A binder for the anti-sigma factor antagonist from Streptomyces had to solve a problem of mixed chemistry. The largely helical site placed nonpolar side chains beside serines, aspartates and arginines. Covering nonpolar surface is generally favorable, but a polar group that loses its water needs a new partner.

Target sequence: MAVAGGIDYDTCDTLQQTLEITDPSLPRVVVDMRQVTFMDSSGINVLLAAYRAHRGAGGWLRLAGTTGAALRALQIVGLDTVIDCHETVDQALRA

Starting minibinder, 65 residues: MSEYEIKRAKKKIYKRSEKEQKEYVEEQGLSEEEQKKILYEHYKNLEQLFEDEDIFLKIYKKFNN

Predicted complex (target, then binder):
Amino acid sequence: MAVAGGIDYDTCDTLQQTLEITDPSLPRVVVDMRQVTFMDSSGINVLLAAYRAHRGAGGWLRLAGTTGAALRALQIVGLDTVIDCHETVDQALRA
Amino acid sequence: MSEYEIKRAKKKIYKRSEKEQKEYVEEQGLSEEEQKKILYEHYKNLEQLFEDEDIFLKIYKKFNN
């Protein structure tokens, strides 16, 4: 799944809806962060909630291509140590 | 870890991350109102992170290494 631009208070509802589990049998998702240039605490909350929901359903949520300001936002709370972060989507899928 | 050690570790994480979060939002040129919302949400995120022991331990290891 690809995300672009800023993930903030005004845009995080769309991300949240996109990350909702639609197939509960095995919810596995890679979030392509390559075009995400900014992320705030609202975006962090959405990612954390989605991570927990996928883990709780027996699946996983992973990130790919997180850099710059978005990576720094994750590092500020330590979420980069919790959610698997990979350089590419293919690496995240194969992990 | 004792209850005291956990409480102290959480306090350190709150304090350090708040400083970094303030610097981050100031660098983005956000309005004062937007900065307040982000800081409020930041604290709520940390509370949720710390409710999960596995998540807390991973974060704890980062901030103590």

All structures and binding changes here came from computational prediction, not from measurement.

In the starting design, binder helix 1 lay against target F38, R72 and I76, helix 2 ran past target S41, N45 and L48, and helix 3 reached target G78 and V82. Each new design was compared with the baseline, the best design up to that point.

## Design 1: positions 21 and 41

The replacements Q21W in helix 1 and E41I in helix 2 were together predicted to be beneficial. Binder Q21 had hydrogen-bonded to target S41 and touched I76. Tryptophan gave up that bond but spread across target D40, S41, A73, I76 and V77, while the new isoleucine kept the contact with target S41 and added S42. Burying a broad ring and removing a charge from the interface could both have helped. The pair entered the baseline.

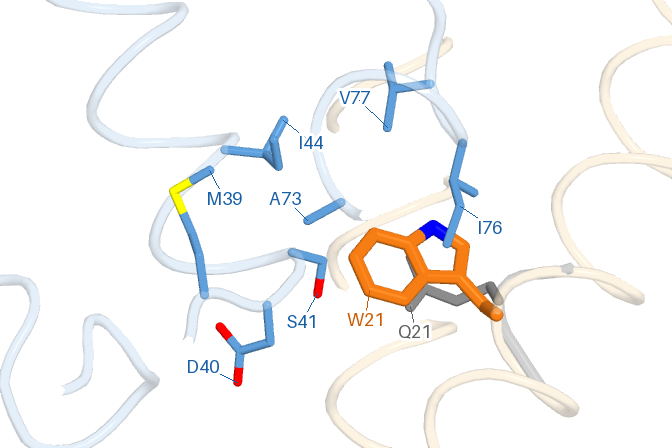
Q21W near target D40, S41, A73, I76 and V77, with the old side chain gray, the new one orange and target residues blue. Throughout, dashed lines are the polar contacts of just the one model drawn; the text counts only contacts that most of the models share.

## Design 2: positions 48 and 59

Predicted affinity increased with Q48I in helix 2 and I59V in helix 3. The glutamine had touched target L48, and isoleucine reached both L48 and R52, whose side chain has a nonpolar stem. At binder position 59, the smaller valine met target G78 instead of V82. Binder D52 also gained a salt bridge to target R52, and binder I55 reached target Y51. These shifts suggested a better local fit, and both replacements were carried forward.

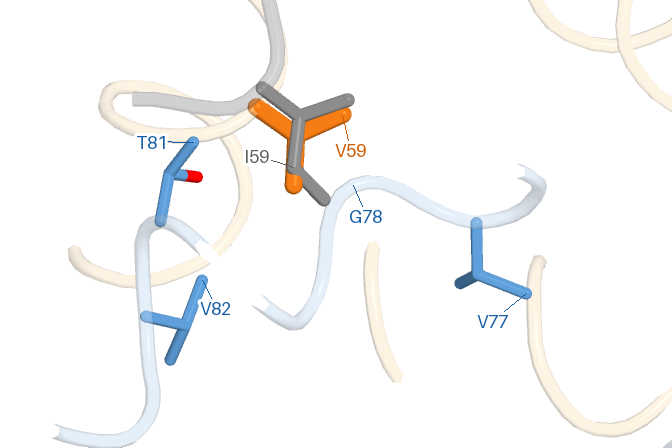
I59V beside target V77, G78, T81 and V82.

## Design 3: positions 21 and 24

W21M and Y24I, both in helix 1, were predicted to be strongly deleterious. Methionine retained target S41 and I76 but lost D40 and A73. Isoleucine retained target F38 and I76 but lost A69, R72 and the tyrosine's hydrogen bond to the M39 backbone. The smaller side chains probably left too much of this surface uncovered, and the baseline stayed unchanged.

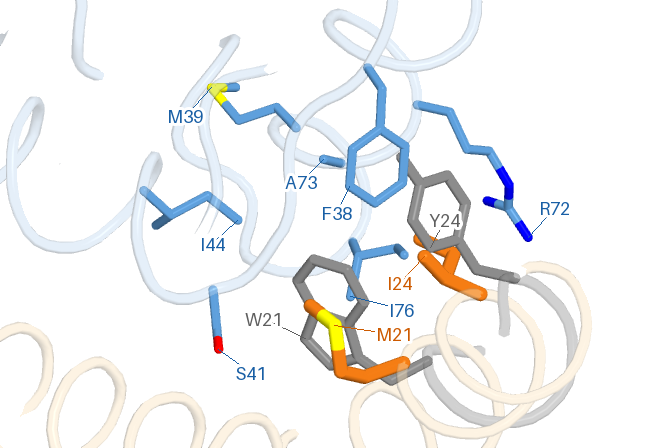
Y24I and W21M with target F38, M39, S41, R72, A73 and I76.

## Design 4: positions 52 and 55

With D52W in the loop before helix 3 and I55Y within that helix, predicted affinity decreased. Binder D52 had formed salt bridges with target R52 and R55, whereas tryptophan rested against target L48, Y51, R52 and V82. Tyrosine kept the isoleucine's contact with target V82, lost Y51 and R52, and hydrogen-bonded to the V77 backbone. The new packing may not have repaid the loss of charge pairing. Neither replacement was kept.

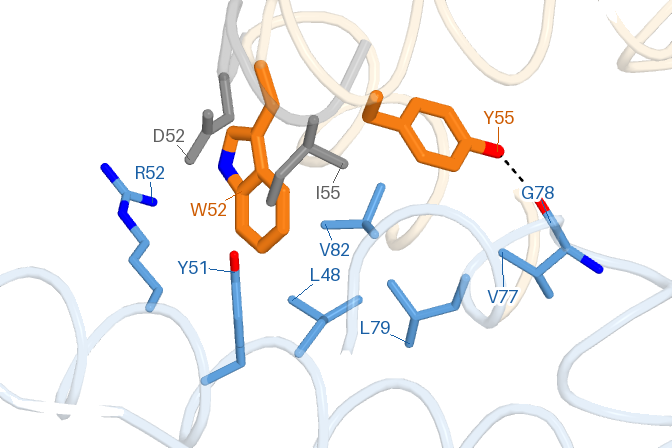
I55Y and D52W among target L48, Y51, R52, V77 and V82.

## Design 5: positions 24 and 28

The helix 1 pair Y24L and Q28Y was predicted to be deleterious. Leucine still touched target F38 and R72 but lost A69, I76 and the bond to the M39 backbone. Binder Y28 kept the glutamine's contact with target F38 and added A69. A ring one turn along the helix apparently could not stand in for the ring at 24, and the pair was dropped.

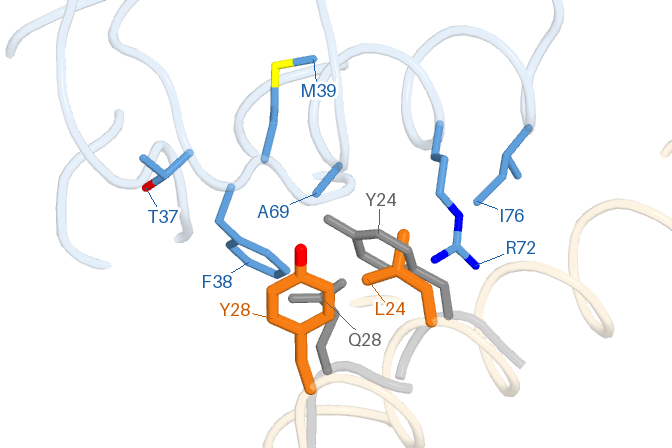
Y24L and Q28Y near target F38, M39, A69, R72 and I76.

## Design 6: positions 41 and 42

I41Y and H42I in helix 2 sharply decreased predicted affinity. In the baseline, binder I41 lay against target Y9, S41 and S42, while binder H42 only grazed target S41 and V77. The variant could not be placed reliably on the target, so no new contacts explained the result. Crowding by the tyrosine was one possibility. The baseline stood.

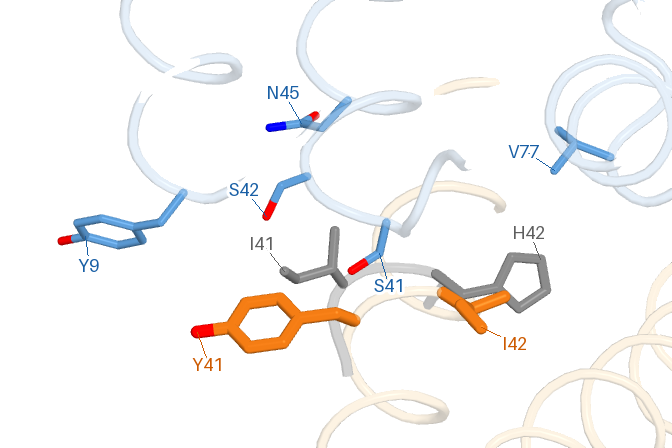
I41Y and H42I with target Y9, S41, S42 and V77.

## Design 7: positions 21 and 45

Combining W21V in helix 1 with N45H in helix 2 was predicted to be highly deleterious. Binder N45 had hydrogen-bonded to the target's S41 backbone and to the target's own N45. Histidine may not have matched that geometry, and valine offered far less surface than tryptophan to target D40, S41, A73 and I76. The variant's position was too uncertain to check either idea, and it was set aside.

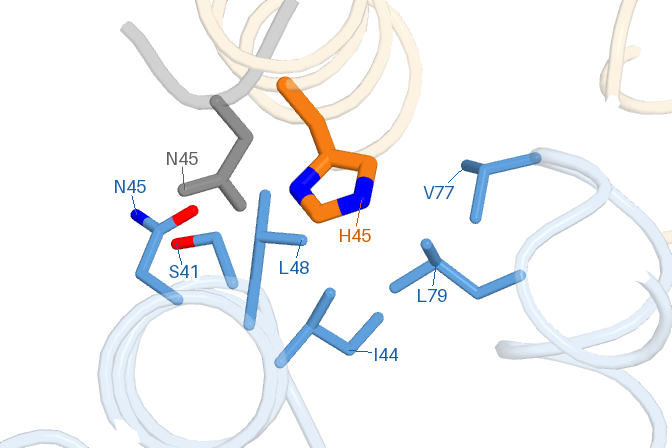
Binder N45H facing target S41, I44, N45 and L48.

## Design 8: positions 24 and 28

Y24F and Q28H in helix 1 were predicted to be beneficial. Lacking a hydroxyl, phenylalanine lost the bond to the target M39 backbone, but it kept F38, A69, R72 and I76 and added D40. Histidine touched target F38, as glutamine had. Elsewhere, binder K37 reached target Y9, and binder I41 shifted from target Y9 and S42 to N45. Set beside designs 3 and 5, this suggested that the ring at 24 mattered more than its hydroxyl. Both replacements joined the baseline.

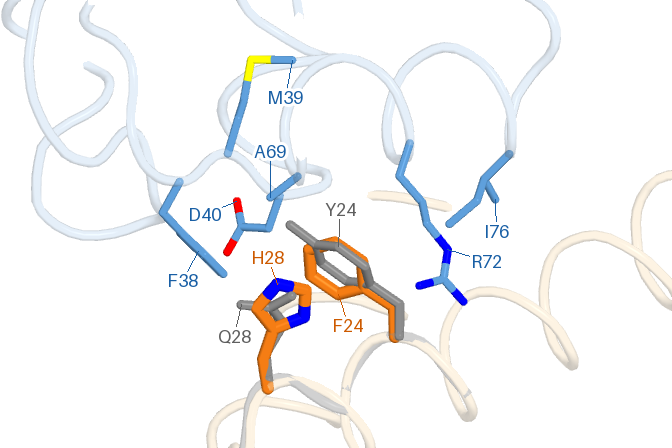
Y24F and Q28H beside target F38, M39, D40, A69, R72 and I76.

## Design 9: positions 20 and 21

Predicted affinity fell steeply with E20V and W21E in helix 1. Binder E20 and W21 had both touched target I76, and the variant had no dependable bound arrangement. Glutamate at 21 removed the ring and would have brought a negative charge close to target D40, a plausible source of repulsion. The baseline was retained.

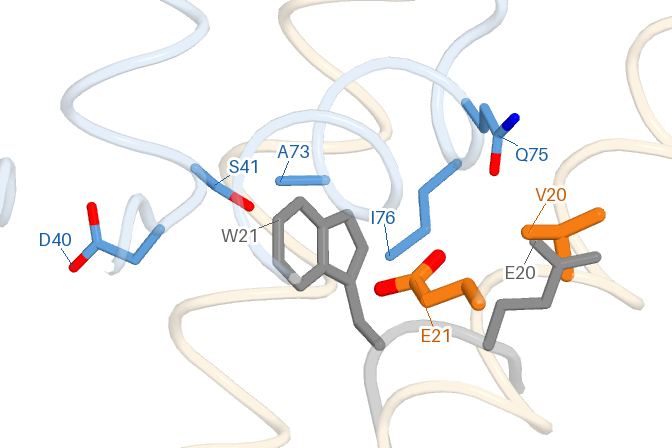
W21E and E20V near target D40, S41, A73 and I76.

## Design 10: positions 20 and 45

E20K in helix 1 and N45I in helix 2 were predicted to be strongly deleterious. Lysine reversed the charge beside target I76, and an isoleucine side chain could not supply the asparagine's hydrogen bonds to target S41 and N45. Unpaired polar groups may have been costly, although the modelled complex was too uncertain to show this. Neither replacement was kept.

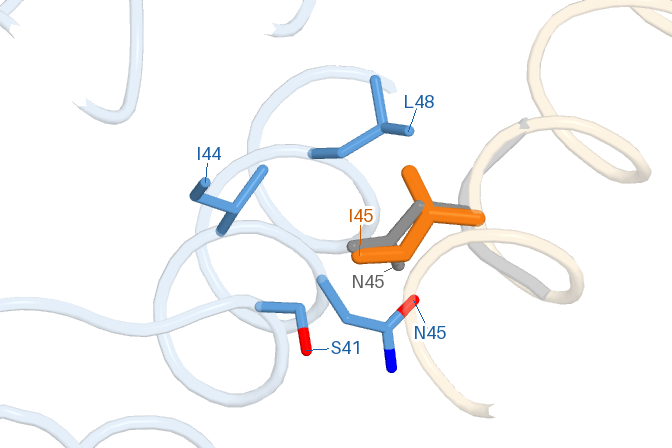
Binder N45I opposite target S41, I44, N45 and L48.

## Design 11: positions 24 and 63

F24I in helix 1 with F63W in helix 3 brought a large decrease in predicted affinity. Isoleucine held on to target F38 and R72 but lost D40, A69 and I76. Binder F63 had rested on target V77 and G78, whereas the bulkier tryptophan only skimmed the stretch from Q75 to G78. Poorer packing at either position could have been responsible, and the baseline did not change.

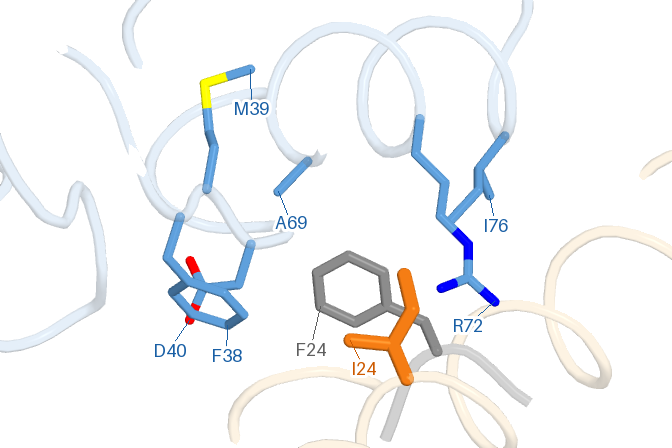
F24I with target F38, D40, A69, R72 and I76.

## Design 12: positions 20 and 21

The neighboring helix 1 replacements E20Y and W21I were predicted to be very deleterious. No trustworthy placement emerged for the variant. Isoleucine preserved the nonpolar character of position 21 but probably could not span target D40, S41, A73 and I76 as tryptophan had. The effect of tyrosine beside target I76 could not be separated from this, and both were discarded.

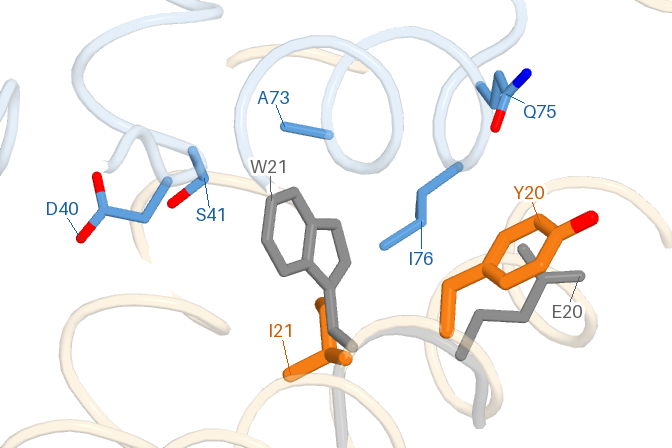
W21I and E20Y, laid onto the earlier design's pose, near target D40, S41, A73 and I76.

## Design 13: positions 27 and 38

With E27D in helix 1 and I38S in helix 2, predicted affinity decreased greatly. Aspartate kept the negative charge but lost the salt bridge to target R72, presumably because it was one methylene shorter. Serine preserved the backbone hydrogen bond to target S41 and added one from its side chain, but gave up the isoleucine's packing against target D40. The added bond seemed too little to offset these losses, so the baseline stood.

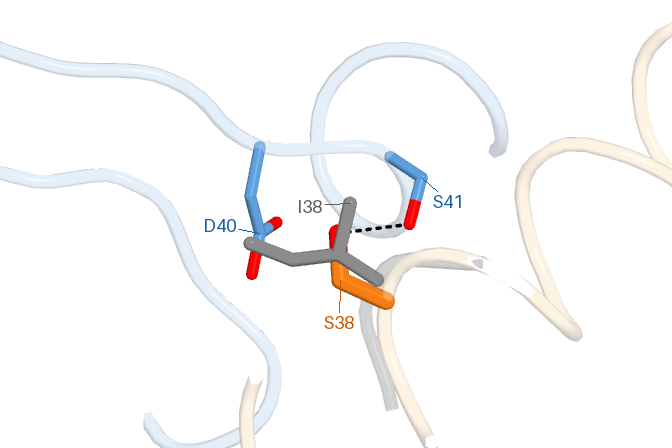
I38S beside target D40 and S41.

## Design 14: positions 21 and 55

W21M in helix 1 and I55N in helix 3 were predicted to be deleterious. Of the tryptophan's target partners, methionine kept only I76. Asparagine kept target V82 but lost Y51 and R52, and the salt bridge between binder D52 and target R52 disappeared. Binder L49 gained contacts with target L48 and V82, apparently without making up the difference. This pair was not carried forward.

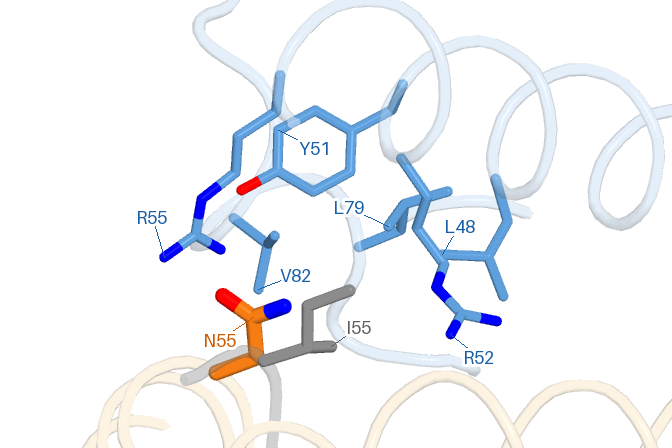
I55N among target L48, Y51, R52, R55 and V82.

## Design 15: positions 28 and 62

Predicted affinity decreased with H28W in helix 1 and K62Y in helix 3. Tryptophan kept target F38 and reached A69, but binder F24 lost target A69 and binder L30 lost target F38. Tyrosine preserved the lysine's bond to the target Q75 backbone and its contacts with G78 and T81, but not the salt bridge to D80. Lost charge pairing or displaced neighbors could have explained the decrease. Neither replacement was adopted.

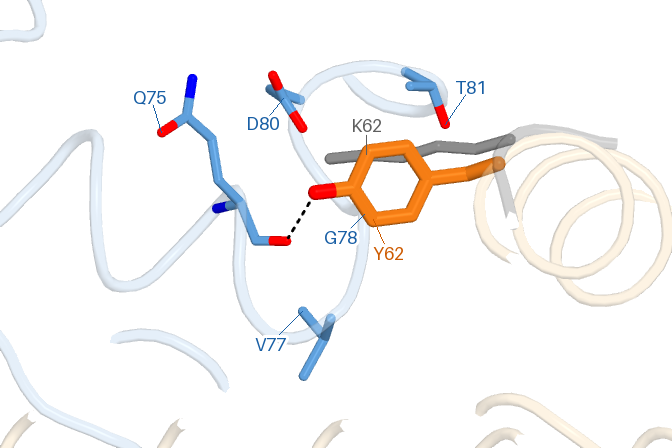
K62Y near target Q75, G78, D80 and T81.

## Design 16: positions 52 and 58

The loop replacement D52Q, together with K58H in helix 3, was predicted to be severely deleterious. Glutamine removed the charge that had paired with target R52 and R55, and histidine replaced a flexible chain lying against target V82. The new contacts could not be modelled with confidence, but, as in design 4, losing the acidic group was a plausible cost. The baseline remained.

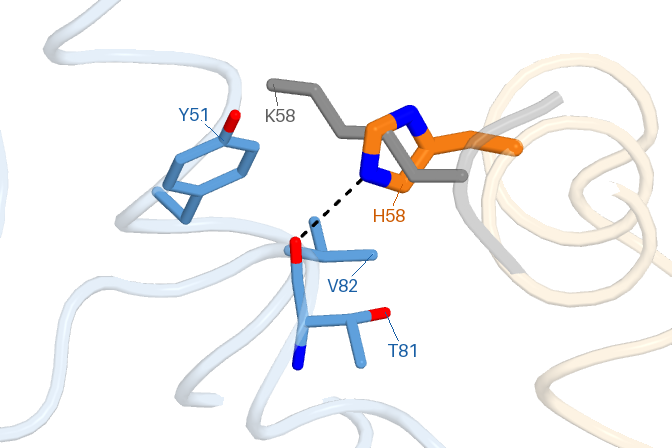
K58H with target Y51, T81 and V82.

## Design 17: positions 20 and 62

E20Y in helix 1 and K62Y in helix 3 greatly decreased predicted affinity. Binder Y20 touched target R72 and A73 as well as the glutamate's partner, I76, but binder W21 and F24 both lost target I76. Binder Y62 lacked the lysine's bonds to target D80 and the Q75 backbone. The ring at 20 may have gained its contacts at its neighbors' expense, and the pair was dropped.

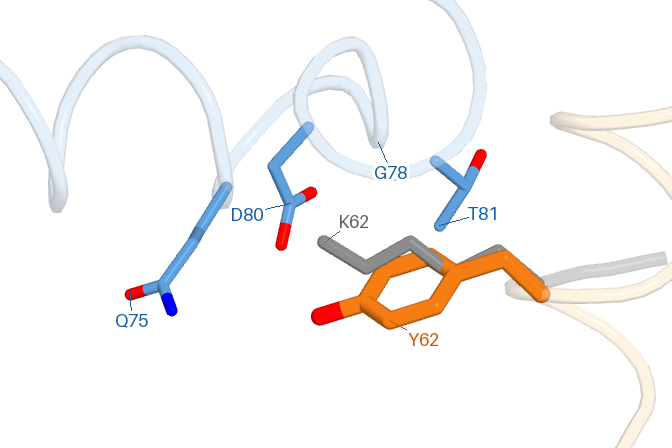
K62Y beside target Q75, G78, D80 and T81.

## What the predictions favored

Design 8 was the best overall, with predicted affinity far above that of the start. It carried Q21W, Y24F, Q28H, E41I, Q48I and I59V.

Final sequence: MSEYEIKRAKKKIYKRSEKEWKEFVEEHGLSEEEQKKILYIHYKNLEILFEDEDIFLKVYKKFNN

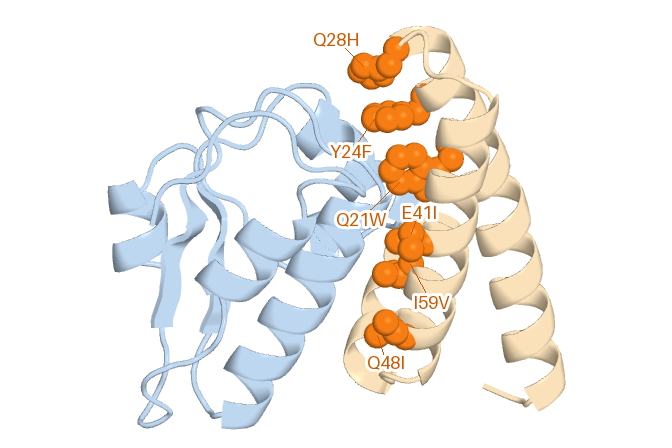
The final complex, with the target pale blue, the binder pale orange and side chains that differ from the start as orange spheres.

Because replacements always came in pairs, the preferences of single positions remained inferences. The predictions favored an aromatic face on binder helix 1, with W21 and F24 covering the target surface around F38, D40 and I76. Branched nonpolar side chains suited binder positions 38, 41, 48, 55 and 59. Polar residues were favored where they had matching partners: binder N45 with target S41 and N45, binder E27 with target R72, binder D52 with target R52 and R55, and binder K62 with target D80.

The changes to avoid, by the same predictions, were nonaromatic side chains at binder positions 21 and 24, replacement of binder N45, and shortening or neutralizing the salt-bridging residues. Designs with large new rings at binder positions 20, 28, 41, 52, 55, 62 or 63 all had lower predicted affinity. The favored binder combined well-placed rings at 21 and 24 with compact packing around them and intact charge pairs.